Designing a nanobody against a helical surface of Cas2

A surface that mixes nonpolar and charged side chains makes two demands on a binder: it must cover the hydrocarbon closely, yet supply partners for any polar groups it takes away from water. The target here, the CRISPR-associated endoribonuclease Cas2 from a Chloroflexota bacterium, poses this problem along one helix and the adjoining loop. All structures and effects described are computed rather than measured, with each effect judged from a model of the interface.

Target sequence: MSAATYLRILPSSCLNLVDVLVTYDIADTEGTGQSRLRRVSGICEKYGQRVQFSVFECRLSNTKLAHMIGEIEEVIDRRRDSVIVYRFPGAAEDAKIKLGRKESRKLGEPWVF

Starting nanobody: DVQLVESGGGLVQPGGSLRLSCAASGRTSDILAMGWFRQAPGKEREFVVAILRSGFILDAVSLEGRFTISRDNAKNTVYLQINSLRPEDTAVYYCASRGRRNGRLIDDPEGYDYWGQGTLVTVSS

The predicted pose of the binder on its target:
Amino acid sequence: MSAATYLRILPSSCLNLVDVLVTYDIADTEGTGQSRLRRVSGICEKYGQRVQFSVFECRLSNTKLAHMIGEIEEVIDRRRDSVIVYRFPGAAEDAKIKLGRKESRKLGEPWVF
Amino acid sequence: DVQLVESGGGLVQPGGSLRLSCAASGRTSDILAMGWFRQAPGKEREFVVAILRSGFILDAVSLEGRFTISRDNAKNTVYLQINSLRPEDTAVYYCASRGRRNGRLIDDPEGYDYWGQGTLVTVSS
Repeated sequence: MSAATYLRILPSSCLNLVDVLVTYDIADTEGTGQSRLRRVSGICEKYGQRVQFSVFECRLSNTKLAHMIGEIEEVIDRRRDSVIVYRFPGAAEDAKIKLGRKESRKLGEPWVF
Repeated sequence: DVQLVESGGGLVQPGGSLRLSCAASGRTSDILAMGWFRQAPGKEREFVVAILRSGFILDAVSLEGRFTISRDNAKNTVYLQINSLRPEDTAVYYCASRGRRNGRLIDDPEGYDYWGQGTLVTVSS
């Protein structure tokens, strides 16, 4: 018997969310990049929360992540701009070390020092 | 303009595998995403999988990972690997490309500008 017909254990992923960090560097922000910067920032605000000037945290389904990436790709100058999307293997809160100003509670926040 | 030509369809037994190809030509530098869709008899066209220019892949959750897309940039070709084939996978498989901003989701067929002719995959006993 090929008893090892392993039923592939599929992730129960249809509503799984992934935490991502989006960071960007848009060229020529005092000229032609000004509108691109606003548009990238606006896209990121639709999908997540700003944590630094050019850094957003998002919690998204894979479908929404693909859509956000597609919107960003349609806006940037592929030769001059840089956008990096980091996917966290777990919750972003578990991967952060916060220094400086302490904040009040946010979605899913742990107690902070 | 972009031209897309699918190949690799055919008759296969359940549990088998098949690899489809989609060769792109023309203004391929304008492509922002390429995807695979399928249409079974009497059904609407269904999203299978797409790859963005960045390399990010979105697959249809309902297909549970049996469909894998890959790309050979040197050949301007994407592939669809179909594993553990089932009779319900019988359909015409279409390759599509998208090169413009239009506000449509990546899994929306109306967001794709160019389409191949389709290649038939038949899964039978």

Residues are numbered sequentially along each chain, not by an antibody convention. In the starting model, the nanobody's CDR2 lays L52, F56 and L58 against the mostly uncharged stretch from target N62 to I69, while S54 hydrogen-bonds to target E73. From CDR1, L32 rests on target E74, and from CDR3, L105 and I106 meet target H67 and A66. Every mutation is in the nanobody, and each design is compared with the best so far, called the working design.

The first design combines F56→L in CDR2 with L105→I in CDR3, and computed binding goes down sharply. F56 had covered target L65, A66, I69 and R87, and L105 had touched target H67, but the variant has no reliable placement. Leucine offers less surface than an aromatic ring, and isoleucine branches closer to the backbone than leucine. Either could spoil the fit, and both are discarded.

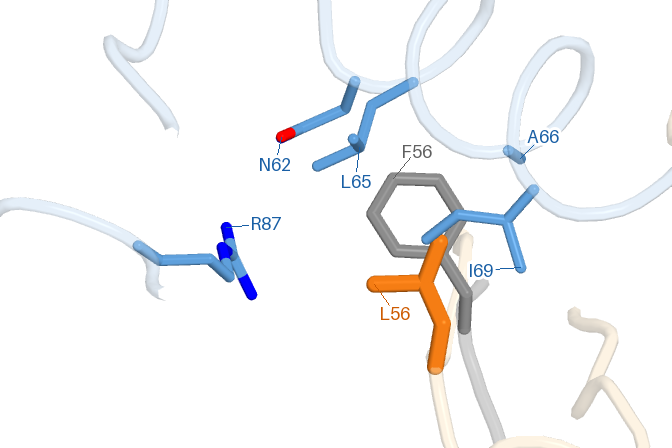
F56→L near target L65, A66, I69 and R87, with the old side chain in gray, the new one in orange and target residues in blue. Each close-up shows one of several predicted models, with close polar atoms joined by dashes; some don't hold up in repeat predictions, and the text doesn't count them.

Pairing R53→N with F56→L, both in CDR2, is predicted to be severely damaging. Asparagine removes a positive charge that lay close to target R78, which should be helpful in itself, yet the model cannot settle on a complex. The loss of the F56 ring is common to both designs so far and is the natural suspect, although it has not been tested alone.

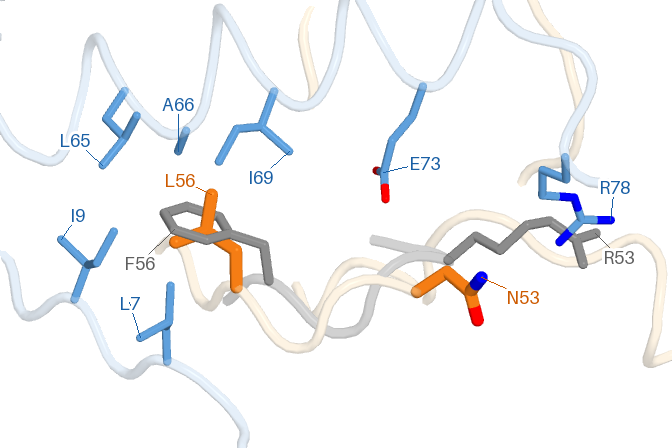
F56→L and R53→N with target L65, A66, I69, E73 and R78.

With R53→W alone, predicted affinity is higher. The arginine had faced the like charge of target R78, whereas tryptophan packs against both R78 and E73 of the target. Charged side chains have hydrocarbon stems on which a broad, neutral ring can lie, so the gain plausibly combines relief of repulsion with added packing. This becomes the working design.

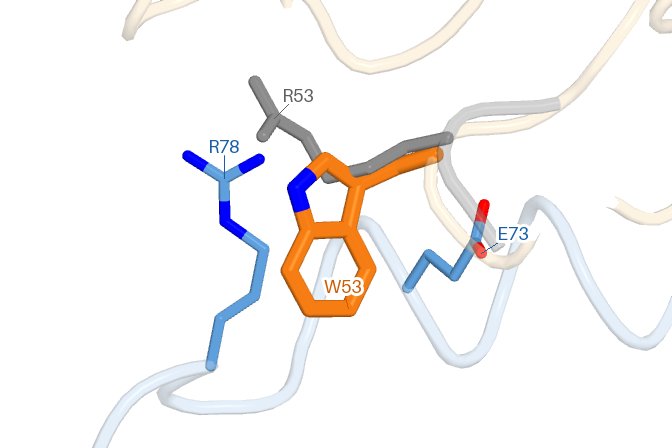
R53→W beside target E73 and R78.

Next, L58→F in CDR2 underperforms badly in silico. The leucine had fitted against target N62, T63 and A66, and with phenylalanine no dependable binding mode emerges. Both residues are hydrophobic, so the likely difficulty is shape: a rigid ring may not fit where the nanobody approaches the helix closely. L58 stays.

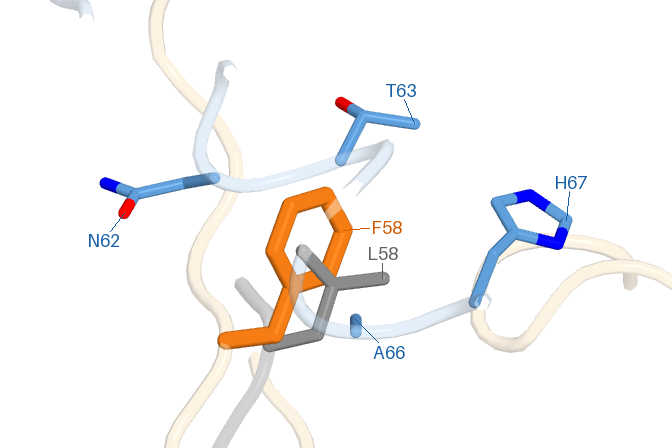
L58→F with target N62, T63, A66 and H67.

The CDR3 mutation R101→K is predicted to be tolerated. Arginine had leaned on target E74, while lysine finds no lasting partner, and the neighboring R100 now lies near the like charge of target R78. The arginine's packing therefore seems to contribute little. With nothing gained, the working design is unchanged.

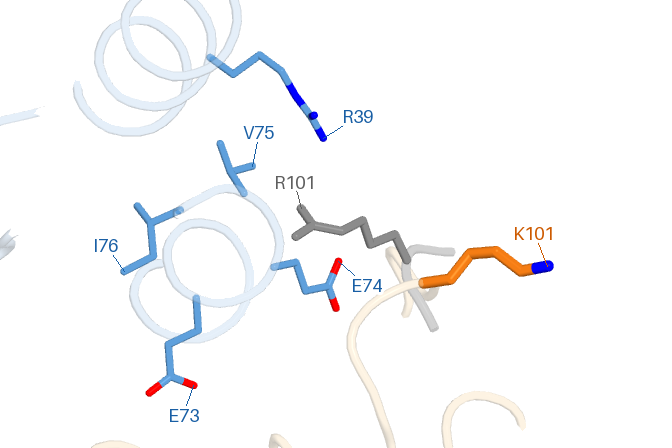
R101→K near target R39, E73, E74, V75 and I76.

When L52→Y in CDR2 accompanies L105→N in CDR3, predicted affinity is much lower. L52 had sat on target A66 and I69, and L105 on target H67, but the variant cannot be placed with confidence. One mutation adds bulk and the other trades hydrocarbon for a polar amide. This design cannot separate their effects, and neither is kept.

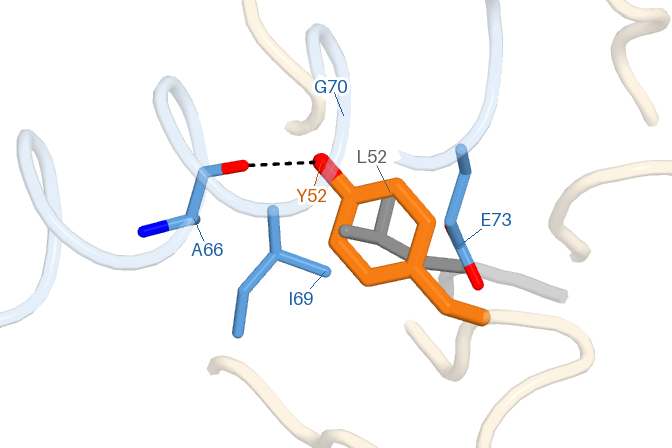
L52→Y with target A66, I69, G70 and E73.

A design carrying F56→W and I106→Y also underperforms by a wide margin in silico. F56 had covered target L65, A66 and I69, with I106 of CDR3 reaching the same A66, and no convincing complex remains. An alanine lets a partner come very close to a helix, so enlarging two residues around it may cause crowding. Both are left behind.

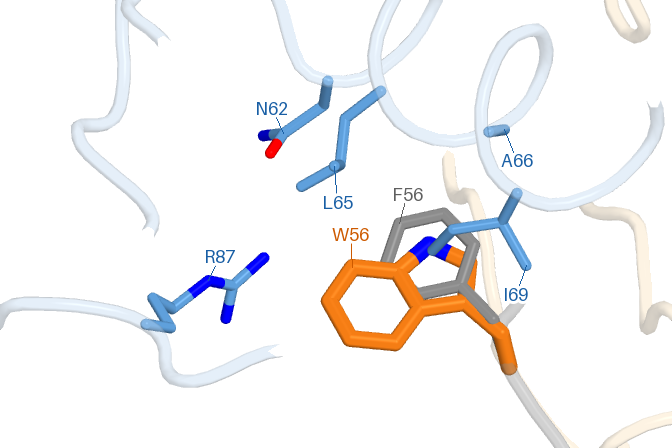
F56→W near target N62, L65, A66, I69 and R87.

Computed binding falls steeply with S54→N in CDR2 and I106→S in CDR3. S54 had hydrogen-bonded to target E73 through both its backbone and its hydroxyl, and I106 had covered target A66. The variant's position is uncertain. Asparagine may be too long to reproduce the serine geometry, or the loss of nonpolar cover at 106 may be responsible. The pair is rejected.

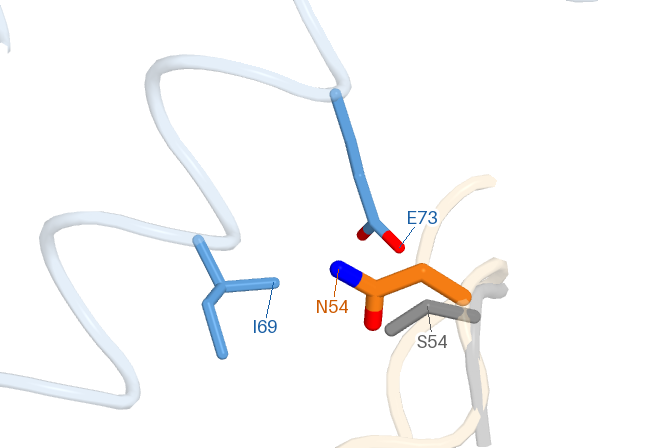
S54→N beside target I69 and E73, with the variant laid onto the earlier design's pose.

On its own, L52→Y is predicted to be strongly damaging. The leucine's fit against target A66 and I69 again gives way to an unresolved complex. Tyrosine is thus enough to account for the earlier result with L105→N, which leaves the effect of that asparagine unknown. Position 52 probably lacks room for so large a ring.

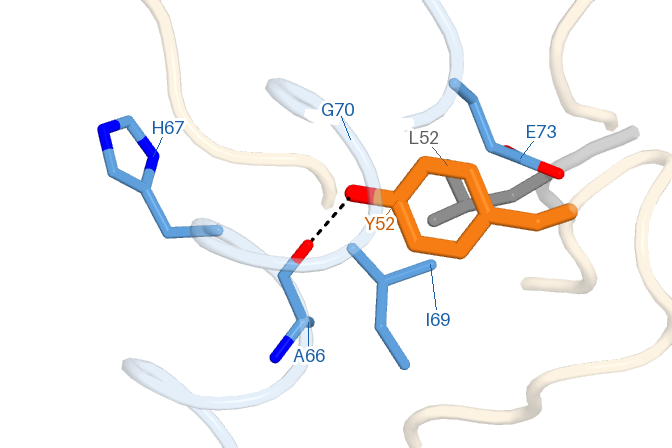
L52→Y alone, near target A66, H67, I69, G70 and E73.

Two CDR1 mutations, S29→D and L32→Y, leave computed binding essentially level. Aspartate only grazes target R78, as serine did. Tyrosine extends the leucine's contact with target E74 to include E73 and R78, and R100 gains a hydrogen bond to the backbone of target E74. The broader contact brings no net benefit, so neither mutation is adopted here.

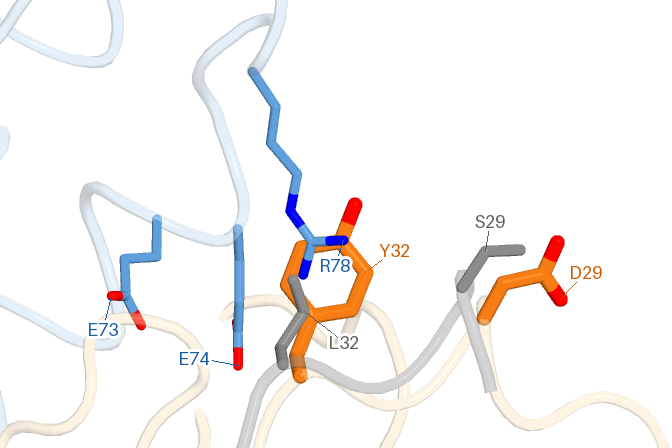
L32→Y and S29→D with target E73, E74 and R78.

The mutation L52→S is tolerated in silico. Serine gives up the packing on target A66 and I69 and hydrogen-bonds to target E73, and the nanobody shifts. R101, N102 and G103 form new hydrogen bonds with target I76 and E74, while L32 loses target E74 and S54 loses its backbone bond to target E73. A small residue apparently permits a compensating arrangement that bulky tyrosine does not. The working design retains leucine.

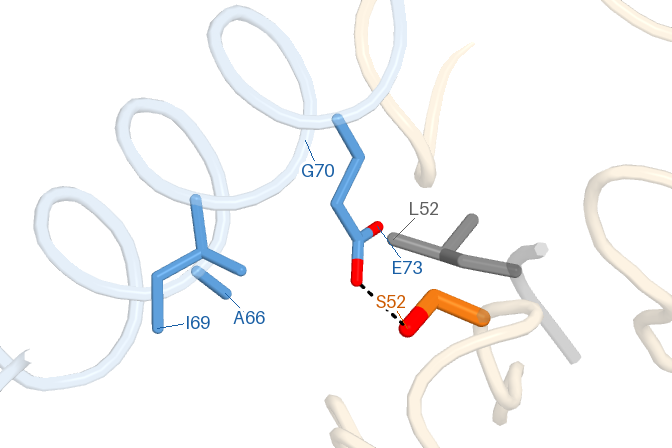
L52→S near target A66, I69, G70 and E73.

For S54→L, predicted affinity is far lower. The serine's backbone and side-chain bonds to target E73 are no longer seen, since the model finds no credible pose. Leucine cannot offer a hydroxyl to the carboxylate and also needs more room. Together with the earlier asparagine variant, this suggests that position 54 should be both small and able to donate a hydrogen bond.

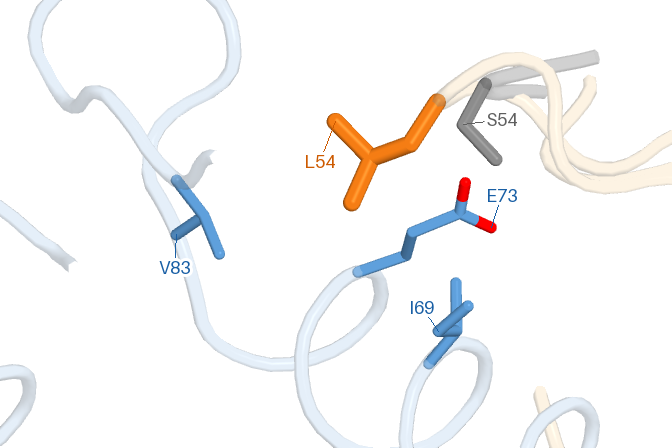
S54→L with target I69, E73 and V83.

Combining S29→D in CDR1 with I57→P in CDR2 is predicted to be advantageous. D29 makes a backbone hydrogen bond to target R78, which serine only brushed. P57 lightly touches target N62, where isoleucine had no steady contact, and W53 gains a backbone bond to target E73. Proline may steady CDR2, but neither mutation is tested alone, so the credit cannot be divided. Both enter the working design.

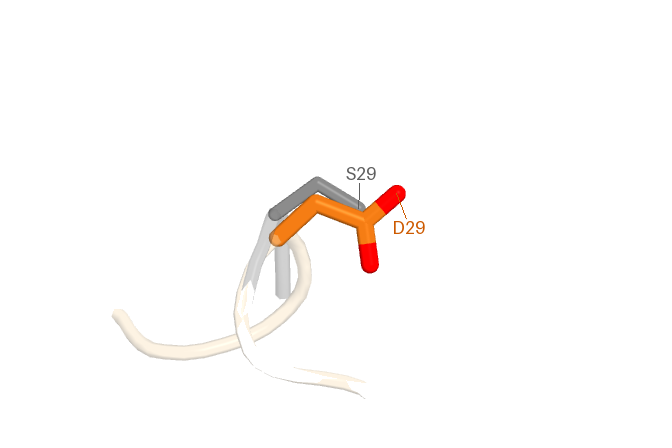
S29→D, with no target residue close enough to be drawn.

With W53→V in CDR2 and G99→D in CDR3, computed binding goes down a long way. Valine still touches target E73 but loses the backbone bond to it and the packing on target R78. D29 also loses its bond to R78, although L58 picks up target N62. G99 had skimmed target E74, and aspartate, perhaps repelled by that acid, makes no stable contact. Either mutation could be responsible, and both are dropped.

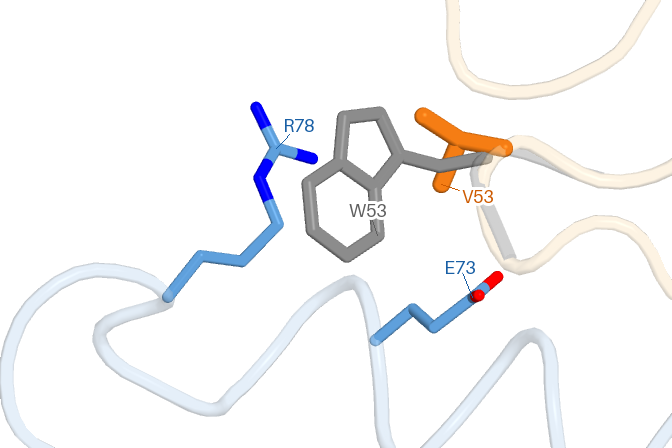
W53→V beside target E73 and R78.

The CDR3 pair N102→P and P109→E outperforms the working design in silico. P102 trades the asparagine's hydrogen bond to target R39 for a faint contact with target E74, and position 109 has no steady contact before or after. The gains appear between them: L105 now reaches target E71, and D107 packs on and hydrogen-bonds to target H67. Removing one proline and adding another may reshape the loop. The two are carried forward together.

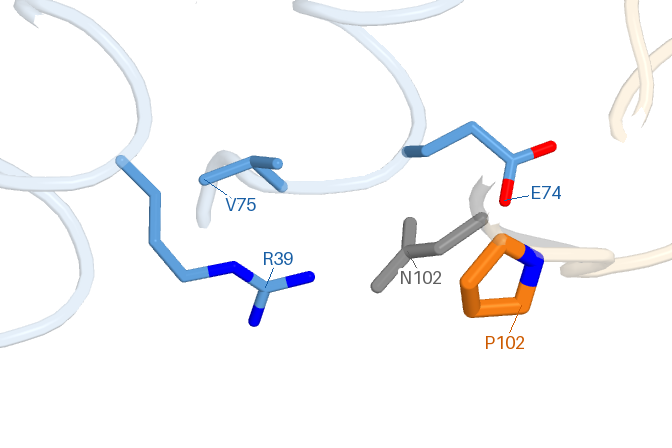
N102→P near target R39, E74 and V75.

Predicted affinity is lower with L32→F in CDR1 and P102→V in CDR3. Like tyrosine before it, phenylalanine spreads from target E74 onto E73 and R78, while valine barely reaches target E74, just as proline did. These contacts do not explain the decline. Losing proline's constraint on the loop is one possibility, and the working design stands.

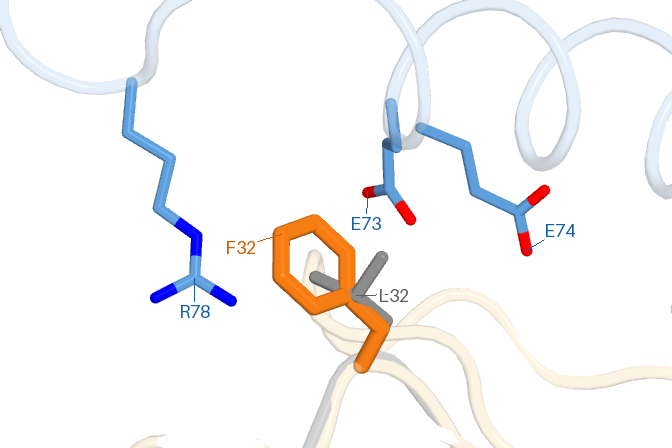
L32→F with target E73, E74 and R78.

Introducing D29→F in CDR1 and L105→H in CDR3 makes little difference to computed binding. D29 only skims target R78 in the current model, and phenylalanine skims R78 and R79, so a negative charge seems unnecessary there. Histidine keeps the leucine's packing on target H67 and hydrogen-bonds to both H67 and E71. Those bonds may merely repay the cost of shedding water. Neither mutation is retained.

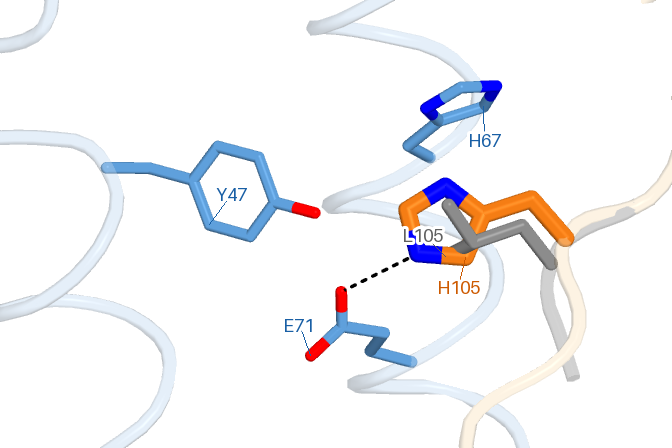
L105→H near target Y47, H67 and E71.

The combination of R101→V and L105→F in CDR3 is predicted to be neutral. Valine preserves the hydrogen bond to target E74 because it comes from the nanobody's backbone, consistent with the earlier tolerance of lysine. Phenylalanine covers target H67 and E71 as leucine did. The working design again stays as it is.

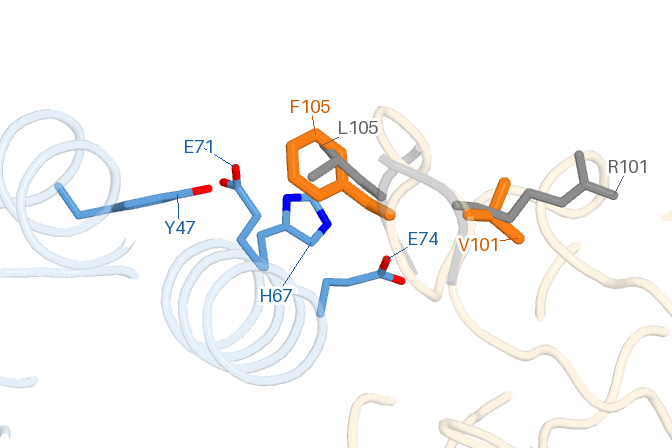
L105→F and R101→V with target Y47, H67, E71 and E74.

The best design overall carries S29→D, R53→W, I57→P, N102→P and P109→E. Its predicted affinity is far higher than that of the starting nanobody, although the modelled interface is only moderately certain.

Final nanobody: DVQLVESGGGLVQPGGSLRLSCAASGRTDDILAMGWFRQAPGKEREFVVAILWSGFPLDAVSLEGRFTISRDNAKNTVYLQINSLRPEDTAVYYCASRGRRPGRLIDDEEGYDYWGQGTLVTVSS

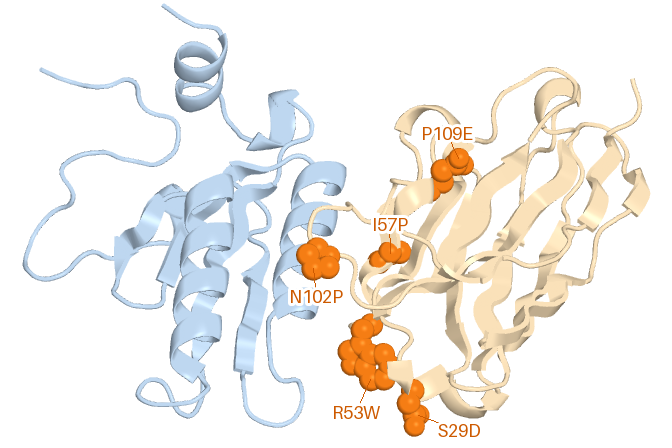
The final complex, with the target in pale blue, the nanobody in pale orange and side chains that differ from the start as orange spheres.

For this target, the predictions favor a CDR2 with closely fitted hydrophobic residues: L52, F56 and L58 together cover target T63, L65, A66, I69 and G70. Beside them, position 53 is best served by a broad, neutral ring against target R78, and position 54 by a serine that bonds to target E73. CDR3 supplies further polar partners. R98 forms a salt bridge with target E74, R100 and R101 hydrogen-bond to the same residue, and D107 engages target H67, although R98, R100 and D107 are not tested by mutation. The prolines at 57 and 102 are favored only together with their accompanying mutations.

Positions 29 and 101 appear permissive, and 105 accepts leucine, histidine or phenylalanine in the combinations tried. The predictions argue against tyrosine at 52, phenylalanine at 58, leucine at 54 and arginine at 53, and every design that replaces F56 fares much worse. Aromatic residues at 32 widen the contact without evident benefit. Above all, the models favor side chains sized to the helix surface, with hydrogen-bond donors placed where its glutamates can reach them.